Scientist: The target is a protein-tyrosine-phosphatase: MTSAEAPGPYRVMTVCTGNICRSPMAELVLRDRFEAAGLGGRVVVDSTGISDEERGNPIDRRARSVLAEHGYVVDGTHRARQVRAGDLAARDLVLAMTSQHARALRRLDGAGPVRMYRSFDPAAPRVGPDEPEHVLDIADPWYGGQQDFEDCLAEVEAAADGIVDFVRARLDG

The starting binder is a nanobody: DVQLVESGGGLVQPGGSLRLSCAASESLFYVFNMAWYRQGPGEQRELVAVILDNGSTKYADSVKGRFTISRDNAKNMVYLLMSNLRPEDTAVYYCNRNEDKPWGQGTQVTVSS

Predicted structure:
């Protein structure tokens, strides 16, 4: 028996601070895009937060509203959860919503497959290995209004196709 | 457990300045939005200023242009530089993150001639 397990789905996790705004919005958008690409049976998407302060809470009401207005299905099953090192080890791709989230994730597991979410947006600045990642940050809409949630959703959507293309390439080898 | 300790308040004349400090014990301080609130006598607590995890700032209209929020992630500190103070800025000032954390004792700012 090899140490390799039989192939399971490709696992993607999005991460923000509280797991009620940015990362669950990204989770739902990515799930929708993977389904639309015919990859729903091969890719699993979830999300977590750096903090446990929102543990058990649903997606923020305002995030749910903006998702629904843009045609996404929000089924009410999300419960905010804090990330652990085992979560990183169990994922093929971990998508940080900001450079500070990426920093916290790398402190938790430096070998984890952490990438900036917006690094997959073809219109976003290209960031080299020694360049500051914060230019790729997605701002927290929590303290804002409707427009801030719309802006967050737009940034999440803008990177989604690039993420799907990246994962498809991994699946096809 | 997270503790937030406010300091730097005092008695100041109208038009004066103060710098408030908030010390946080959280080791992952840098992933949180931080905010200053204030509560005047008999008033509800109100949001004054926010600094997001990405460094962006937002201000209540009543303080915009006079107050500046900043943070030092290396020292786990949040600051509120208050300039051109007015008697209506008199309040106990509190720092907090996401309003879900327990409130600290706050720091009293009194603006009187």
């Amino acid at each position: 028996m090899t140490s390799a397990e039989a192939p399971g789905p490709y696992r993607v996790m999005t991460v923000c601070t509280g797991n009620i705004c940015r990362s669950p919005m990204a989770e739902l958008v990515l799930r929708d895009r993977f389904e639309a690409a015919g990859l729903g049976g091969r890719v699993v998407v979830d999300s977590t937060g750096i903090s446990d302060e929102e543990r058990g809470n649903p997606i923020d009401r305002r995030a749910r509203s903006v998702l629904a207005e843009h045609g996404y299905v929000v089924d009410g099953t999300h419960r905010a959860r804090q990330v652990r090192a085992g979560d990183l080890a169990a994922r093929d791709l971990v998508l940080a919503m900001t450079s500070q989230h990426a920093r916290a994730l790398r402190r938790l597991d430096g070998a984890g497959p952490v990438r900036m979410y917006r690094s997959f947006d073809p219109a976003a600045p290209r960031v080299g290995p020694d360049e500051p990642e914060h230019v790729l940050d997605i701002a927290d809409p929590w303290y804002g209004g409707q427009q801030d949630f719309e802006d967050c959703l737009a940034e999440v959507e803008a990177a989604a196709d690039g993420i799907v293309d990246f994962v498809r390439a991994r699946l096809d080898g | 457990d997270v503790q937030l300790v406010e300091s730097g308040g005092g008695l100041v004349q109208p038009g004066g300045s103060l710098r408030l400090s908030c010390a946080a014990s959280e080791s992952l301080f840098y992933v949180f939005n931080m905010a200053w609130y204030r509560q005047g006598p008999g008033e509800q607590r109100e949001l004054v200023a926010v600094i997001l995890d990405n460094g962006s700032t937002k201000y209540a209209d009543s303080v915009k242009g006079r107050f500046t929020i900043s943070r030092d992630n290396a020292k786990n500190m949040v600051y509120l530089l208050m300039s051109n103070l007015r008697p209506e800025d008199t309040a106990v000032y509190y720092c907090n993150r996401n309003e879900d954390k327990p409130w600290g004792q706050g720091t009293q700012v009194t603006v009187s001639s």

Where do they meet?

Colleague: Mostly on target loops bearing Thr17, Glu53, Asp140 and Tyr143, and a helical stretch from Gln100 to Arg107. Numbering is sequential along each chain, without antibody conventions. All structures and outcomes here are computed, not measured.

Scientist: The first step changes the binder's tyrosine 30 to glycine, in CDR1. What happens?

Colleague: It is predicted to bind more tightly and becomes the incumbent, our best so far. Tyr30 lay against the target's Gln100, Arg103 and Ala104 and hydrogen-bonded to Arg107; glycine only grazes Gln100. Binder Leu28 and Leu52 now meet target Ala104 and Tyr143, respectively, which may compensate.

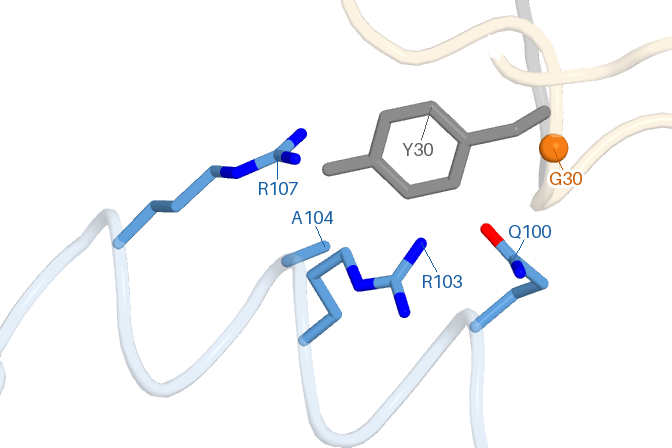
Tyrosine 30 to glycine near target Gln100, Arg103, Ala104 and Arg107, with the old side chain gray, the new orange and the target blue. These views use one predicted model apiece and draw its polar contacts as dashes; the text goes by what most predictions agree on, which may be fewer bonds.

Scientist: What about asparagine 33 to phenylalanine in CDR1, with aspartate 53 to serine in CDR2?

Colleague: The calculation strongly disfavors the pair, and the incumbent stays. Binder Asn33 hydrogen-bonded to target Asp140, and binder Asp53 formed a salt bridge with target Arg22. Phenylalanine cannot donate that bond and serine has no charge, but without a reliable pose, either explanation is tentative.

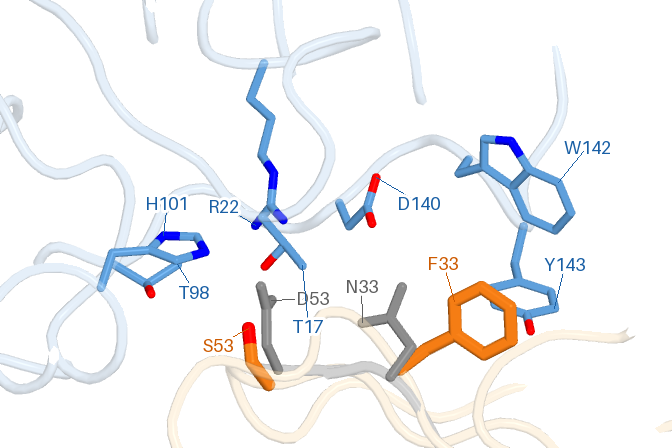
Asparagine 33 to phenylalanine and aspartate 53 to serine, overlaid on the earlier pose near target Arg22, Asp140 and Tyr143.

Scientist: And leucine 28 to alanine, in CDR1?

Colleague: Predicted binding is essentially unchanged, so Leu28 remains. It rested on target Ala104, whereas alanine just brushes Ala104 and Ile50. That hydrophobic contact seems to contribute little.

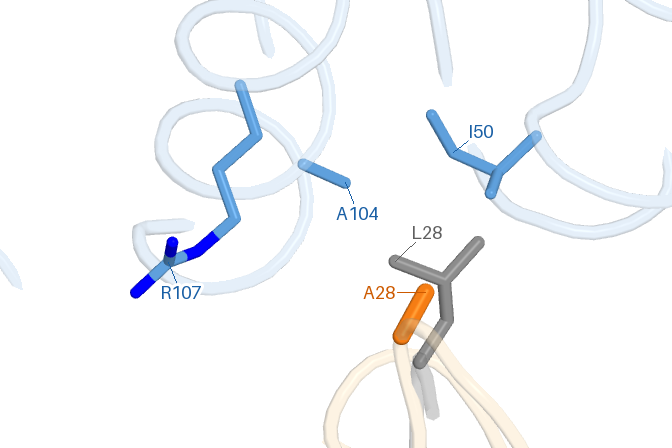
Leucine 28 to alanine near target Ile50, Ala104 and Arg107.

Scientist: Next come leucine 28 to isoleucine, leucine 52 to proline, aspartate 53 to tyrosine and lysine 101 to arginine.

Colleague: This is expected to be a far weaker binder, and it is dropped. No dependable placement emerges. Tyrosine cannot keep the salt bridge to target Arg22, and proline might distort CDR2 where Leu52 met target Tyr143, but no mutation is isolated.

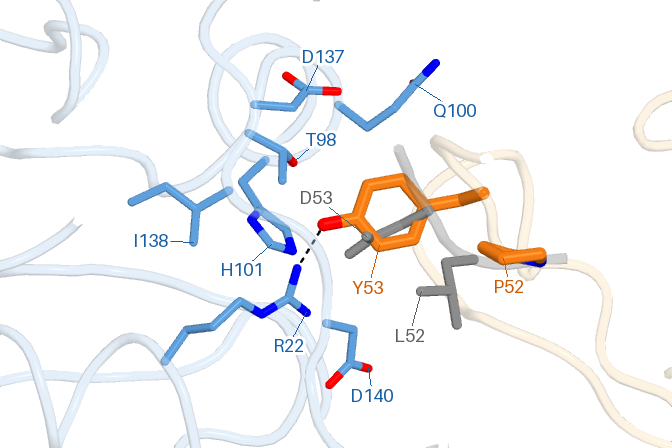
Aspartate 53 to tyrosine and leucine 52 to proline near target Arg22, Asp137 and Asp140.

Scientist: How about valine 31 to serine, aspartate 53 to proline, asparagine 54 to arginine and lysine 58 to arginine?

Colleague: The modelled interaction gets much weaker, so none is kept. Binder Val31 nestled against target Ile50, Gln100 and His101. In CDR2, Asp53 paired with target Arg22, Asn54 touched Asp137 and Ala139, and Lys58 paired with Asp148. The new pose is too uncertain to show which contacts survive.

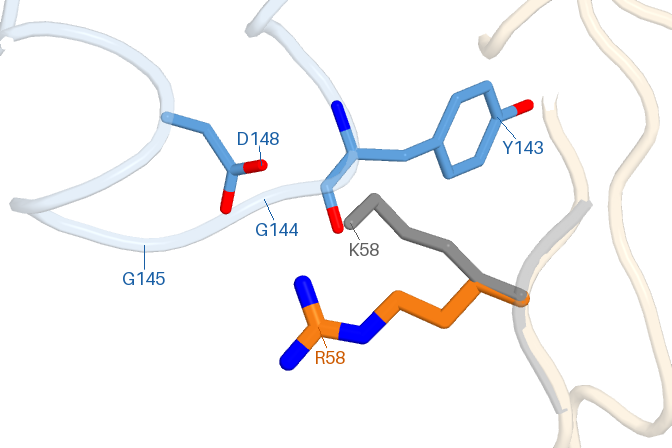
Lysine 58 to arginine, overlaid on the earlier pose near target Tyr143 and Asp148.

Scientist: Now valine 50 to leucine and leucine 52 to isoleucine, both in CDR2?

Colleague: They are predicted to bind more weakly and are set aside. Both original residues leaned on target Tyr143. Leu50 still does, while Ile52 only skims it. Side-chain shape may matter around this ring, since both replacements remain hydrophobic.

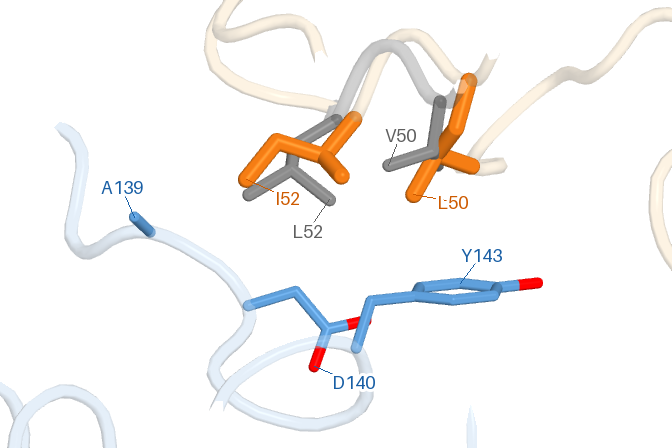
Leucine 52 to isoleucine and valine 50 to leucine near target Ala139, Asp140 and Tyr143.

Scientist: What does arginine 97 to valine do in CDR3?

Colleague: The calculation disfavors it, and Arg97 stays. The backbone hydrogen bond to target Tyr143 survives, but the salt bridge to target Glu53 goes. Valine is probably too short to offer that glutamate any contact in exchange.

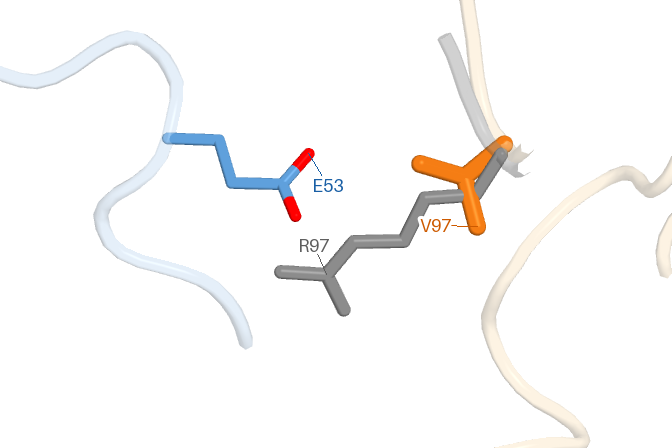
Arginine 97 to valine near target Glu53.

Scientist: Suppose we take glycine 30 to tyrosine and asparagine 33 to aspartate.

Colleague: Predicted binding is far weaker, with no trustworthy pose, and the incumbent holds. The starting design accommodated Tyr30, so I suspect Asp33, which would replace a hydrogen-bond donor with a negative charge beside target Asp140. The pair cannot prove that.

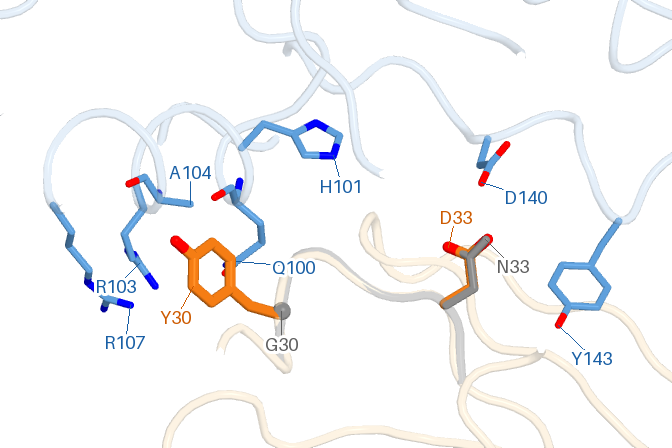
Asparagine 33 to aspartate and glycine 30 to tyrosine, overlaid on the earlier pose near target Arg107, Asp140 and Tyr143.

Scientist: And asparagine 33 to serine, with glutamate 99 to proline in CDR3?

Colleague: The modelled interaction gets stronger, making this the incumbent. Ser33 preserves the hydrogen bond to target Asp140 and the contact with Tyr143. Glu99 had no stable partner, whereas Pro99 rests against target Trp142, as Asn98 now does, though it loses its bond to Glu53. Proline's ring plausibly suits that aromatic surface, but either mutation could be responsible.

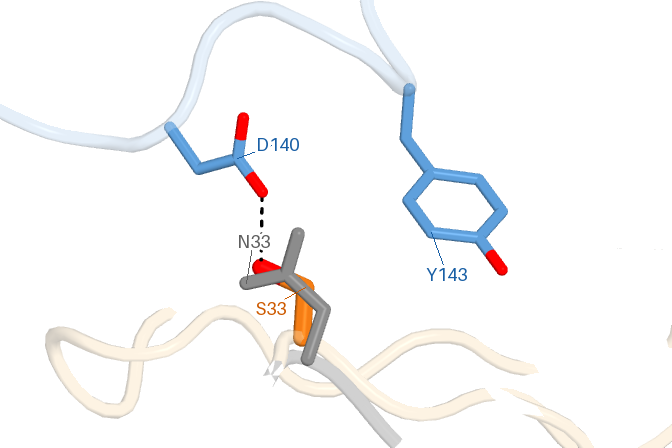
Asparagine 33 to serine near target Asp140 and Tyr143.

Scientist: What follows from proline 99 to phenylalanine?

Colleague: The calculation rates it about level, so Pro99 stays. Phenylalanine keeps touching target Trp142 and also reaches Thr17, Gly18, Ile20, Glu53 and Glu54, while binder Leu52 leaves Tyr143. The broader contact brings no predicted advantage.

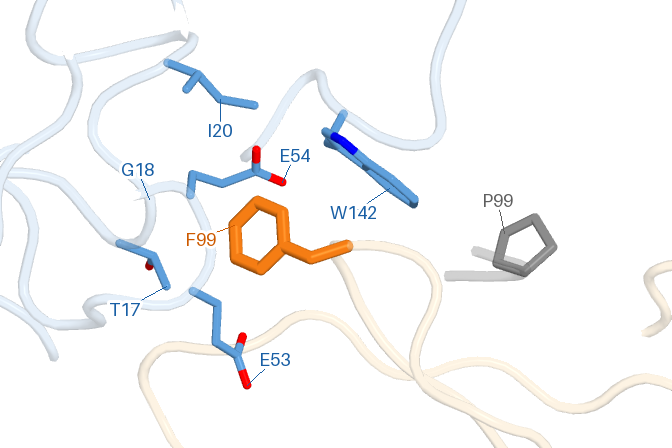
Proline 99 to phenylalanine, with the old binder overlaid on the new pose, near target Thr17, Glu53 and Trp142.

Scientist: Then aspartate 53 to glutamine, with asparagine 96 to leucine in CDR3?

Colleague: That is expected to be a weaker binder and is not kept. Position 96 hardly meets target Tyr143 either way. Neutral Gln53 relieves a like-charge approach to target Asp140 but gives up the Arg22 salt bridge. The bridge may be worth more, although Leu96 could act indirectly.

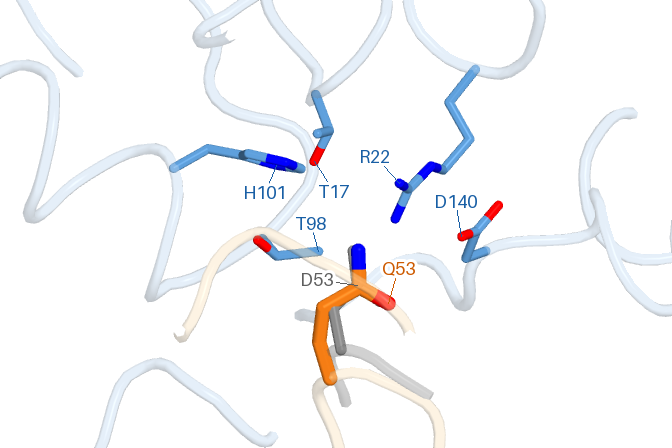
Aspartate 53 to glutamine near target Arg22, His101 and Asp140.

Scientist: Consider glycine 30 to proline, alanine 35 to threonine, leucine 52 to isoleucine and asparagine 54 to lysine.

Colleague: This combination is predicted to bind much more weakly, leaving the incumbent in place. Pro30 meets target Gln100, Thr35 retains Tyr143, Ile52 shifts from Tyr143 to Ala139, and Lys54 adds a hydrogen bond to Asp137's backbone. Binder Val31 and Asn98 lose packing on Thr17 and Trp142, respectively. These contacts don't readily explain so large a drop.

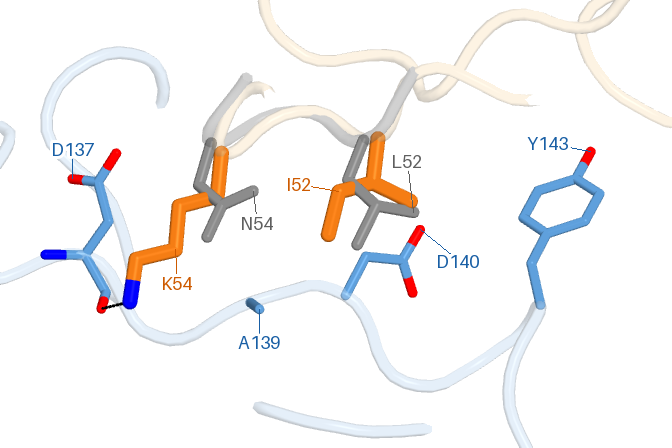
Asparagine 54 to lysine and leucine 52 to isoleucine near target Asp137, Ala139 and Tyr143.

Scientist: What of glycine 30 to tyrosine, phenylalanine 32 to tyrosine, arginine 97 to tyrosine and aspartate 100 to asparagine?

Colleague: The calculation favors this set, which becomes the incumbent. Tyr30 regains the target helix and its Arg107 hydrogen bond. Tyr32 keeps phenylalanine's packing and adds a hydrogen bond to target Ser51. Tyr97 loses arginine's salt bridge and backbone bond but still lies against target Glu53, while binder Asn98 now bonds to Glu53 and Glu54. Asn100 makes no lasting contact, though shedding negative charge may suit this acidic region. The credit cannot be divided.

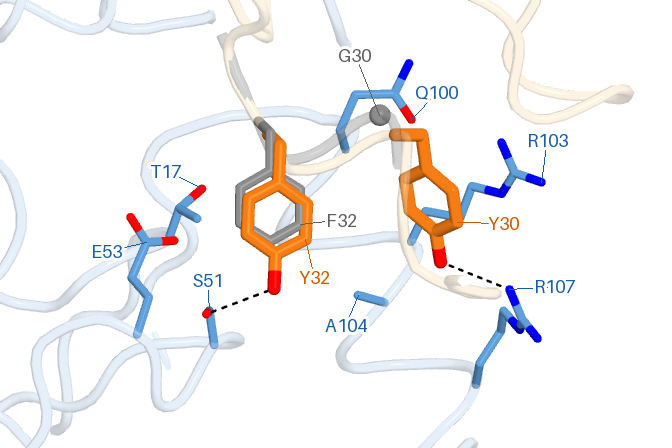
Phenylalanine 32 to tyrosine and glycine 30 to tyrosine near target Ser51, Glu53, Gln100 and Arg107.

Scientist: And tyrosine 30 to phenylalanine?

Colleague: The modelled interaction holds roughly steady, and Tyr30 is retained. Phenylalanine covers the same helix and touches target Arg107 without a hydrogen bond, suggesting that the hydroxyl is dispensable.

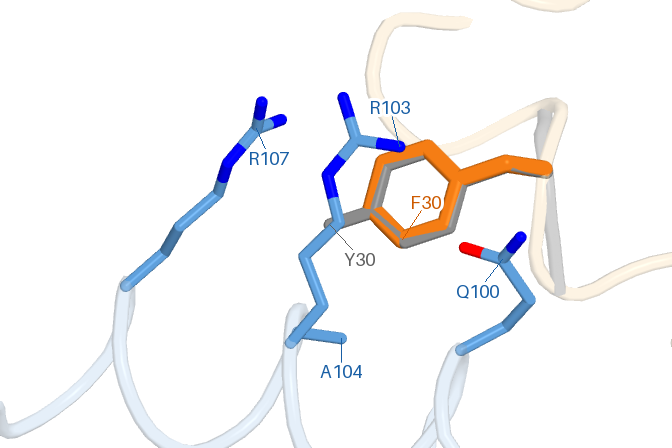
Tyrosine 30 to phenylalanine near target Gln100, Arg103, Ala104 and Arg107.

Scientist: How do valine 31 to isoleucine and tyrosine 97 to arginine fare?

Colleague: Together they are predicted to bind more weakly, so the incumbent stands. Ile31 keeps its backbone bond to target Thr17 but trades packing on Gln100 for Thr17. Arg97 recovers its Glu53 salt bridge, while binder Asn98 loses its bond to that glutamate. They may compete for it, or isoleucine may fit less well.

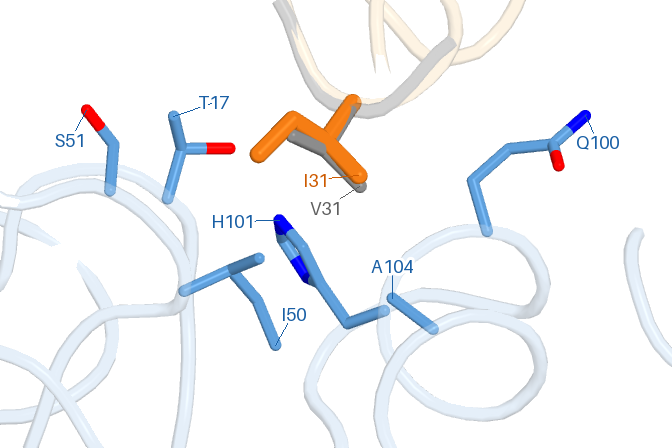
Valine 31 to isoleucine near target Thr17, Ile50, Gln100 and His101.

Scientist: Which design is best overall?

Colleague: The one from step thirteen, predicted with a confident interface to bind far more tightly than the start. It carries Tyr32, Ser33, Tyr97, Pro99 and Asn100, with Tyr30 restored.

Its sequence is: DVQLVESGGGLVQPGGSLRLSCAASESLFYVYSMAWYRQGPGEQRELVAVILDNGSTKYADSVKGRFTISRDNAKNMVYLLMSNLRPEDTAVYYCNYNPNKPWGQGTQVTVSS

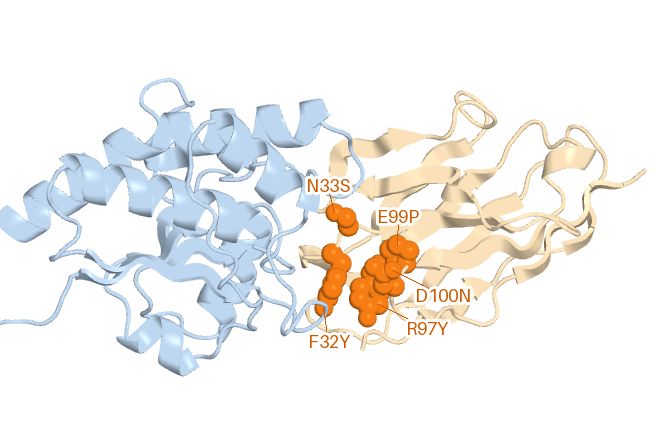
The final complex, with the target pale blue, the binder pale orange and side chains differing from the start as orange spheres.

Scientist: So what does this target want from a binder?

Colleague: In CDR1, the predictions favor valine at 31 against target Ile50 and His101, tyrosine at 32 bonding to Ser51, and a small hydrogen-bond donor at 33 facing Asp140. Position 30 accepts either tyrosine or phenylalanine, and glycine was favored in the starting background.

In CDR2, they favor retaining Val50 against target Tyr143, and Asp53 and Lys58 opposite Arg22 and Asp148. In CDR3, they favor a side chain at 97 that reaches target Glu53, Asn98 bonding to the glutamates, and a nonpolar ring at 99 against Trp142.

They argue against valine at 97 and, less firmly because those mutations came in groups, against bulk or negative charge at 33, replacing Leu52, or removing Asp53's charge.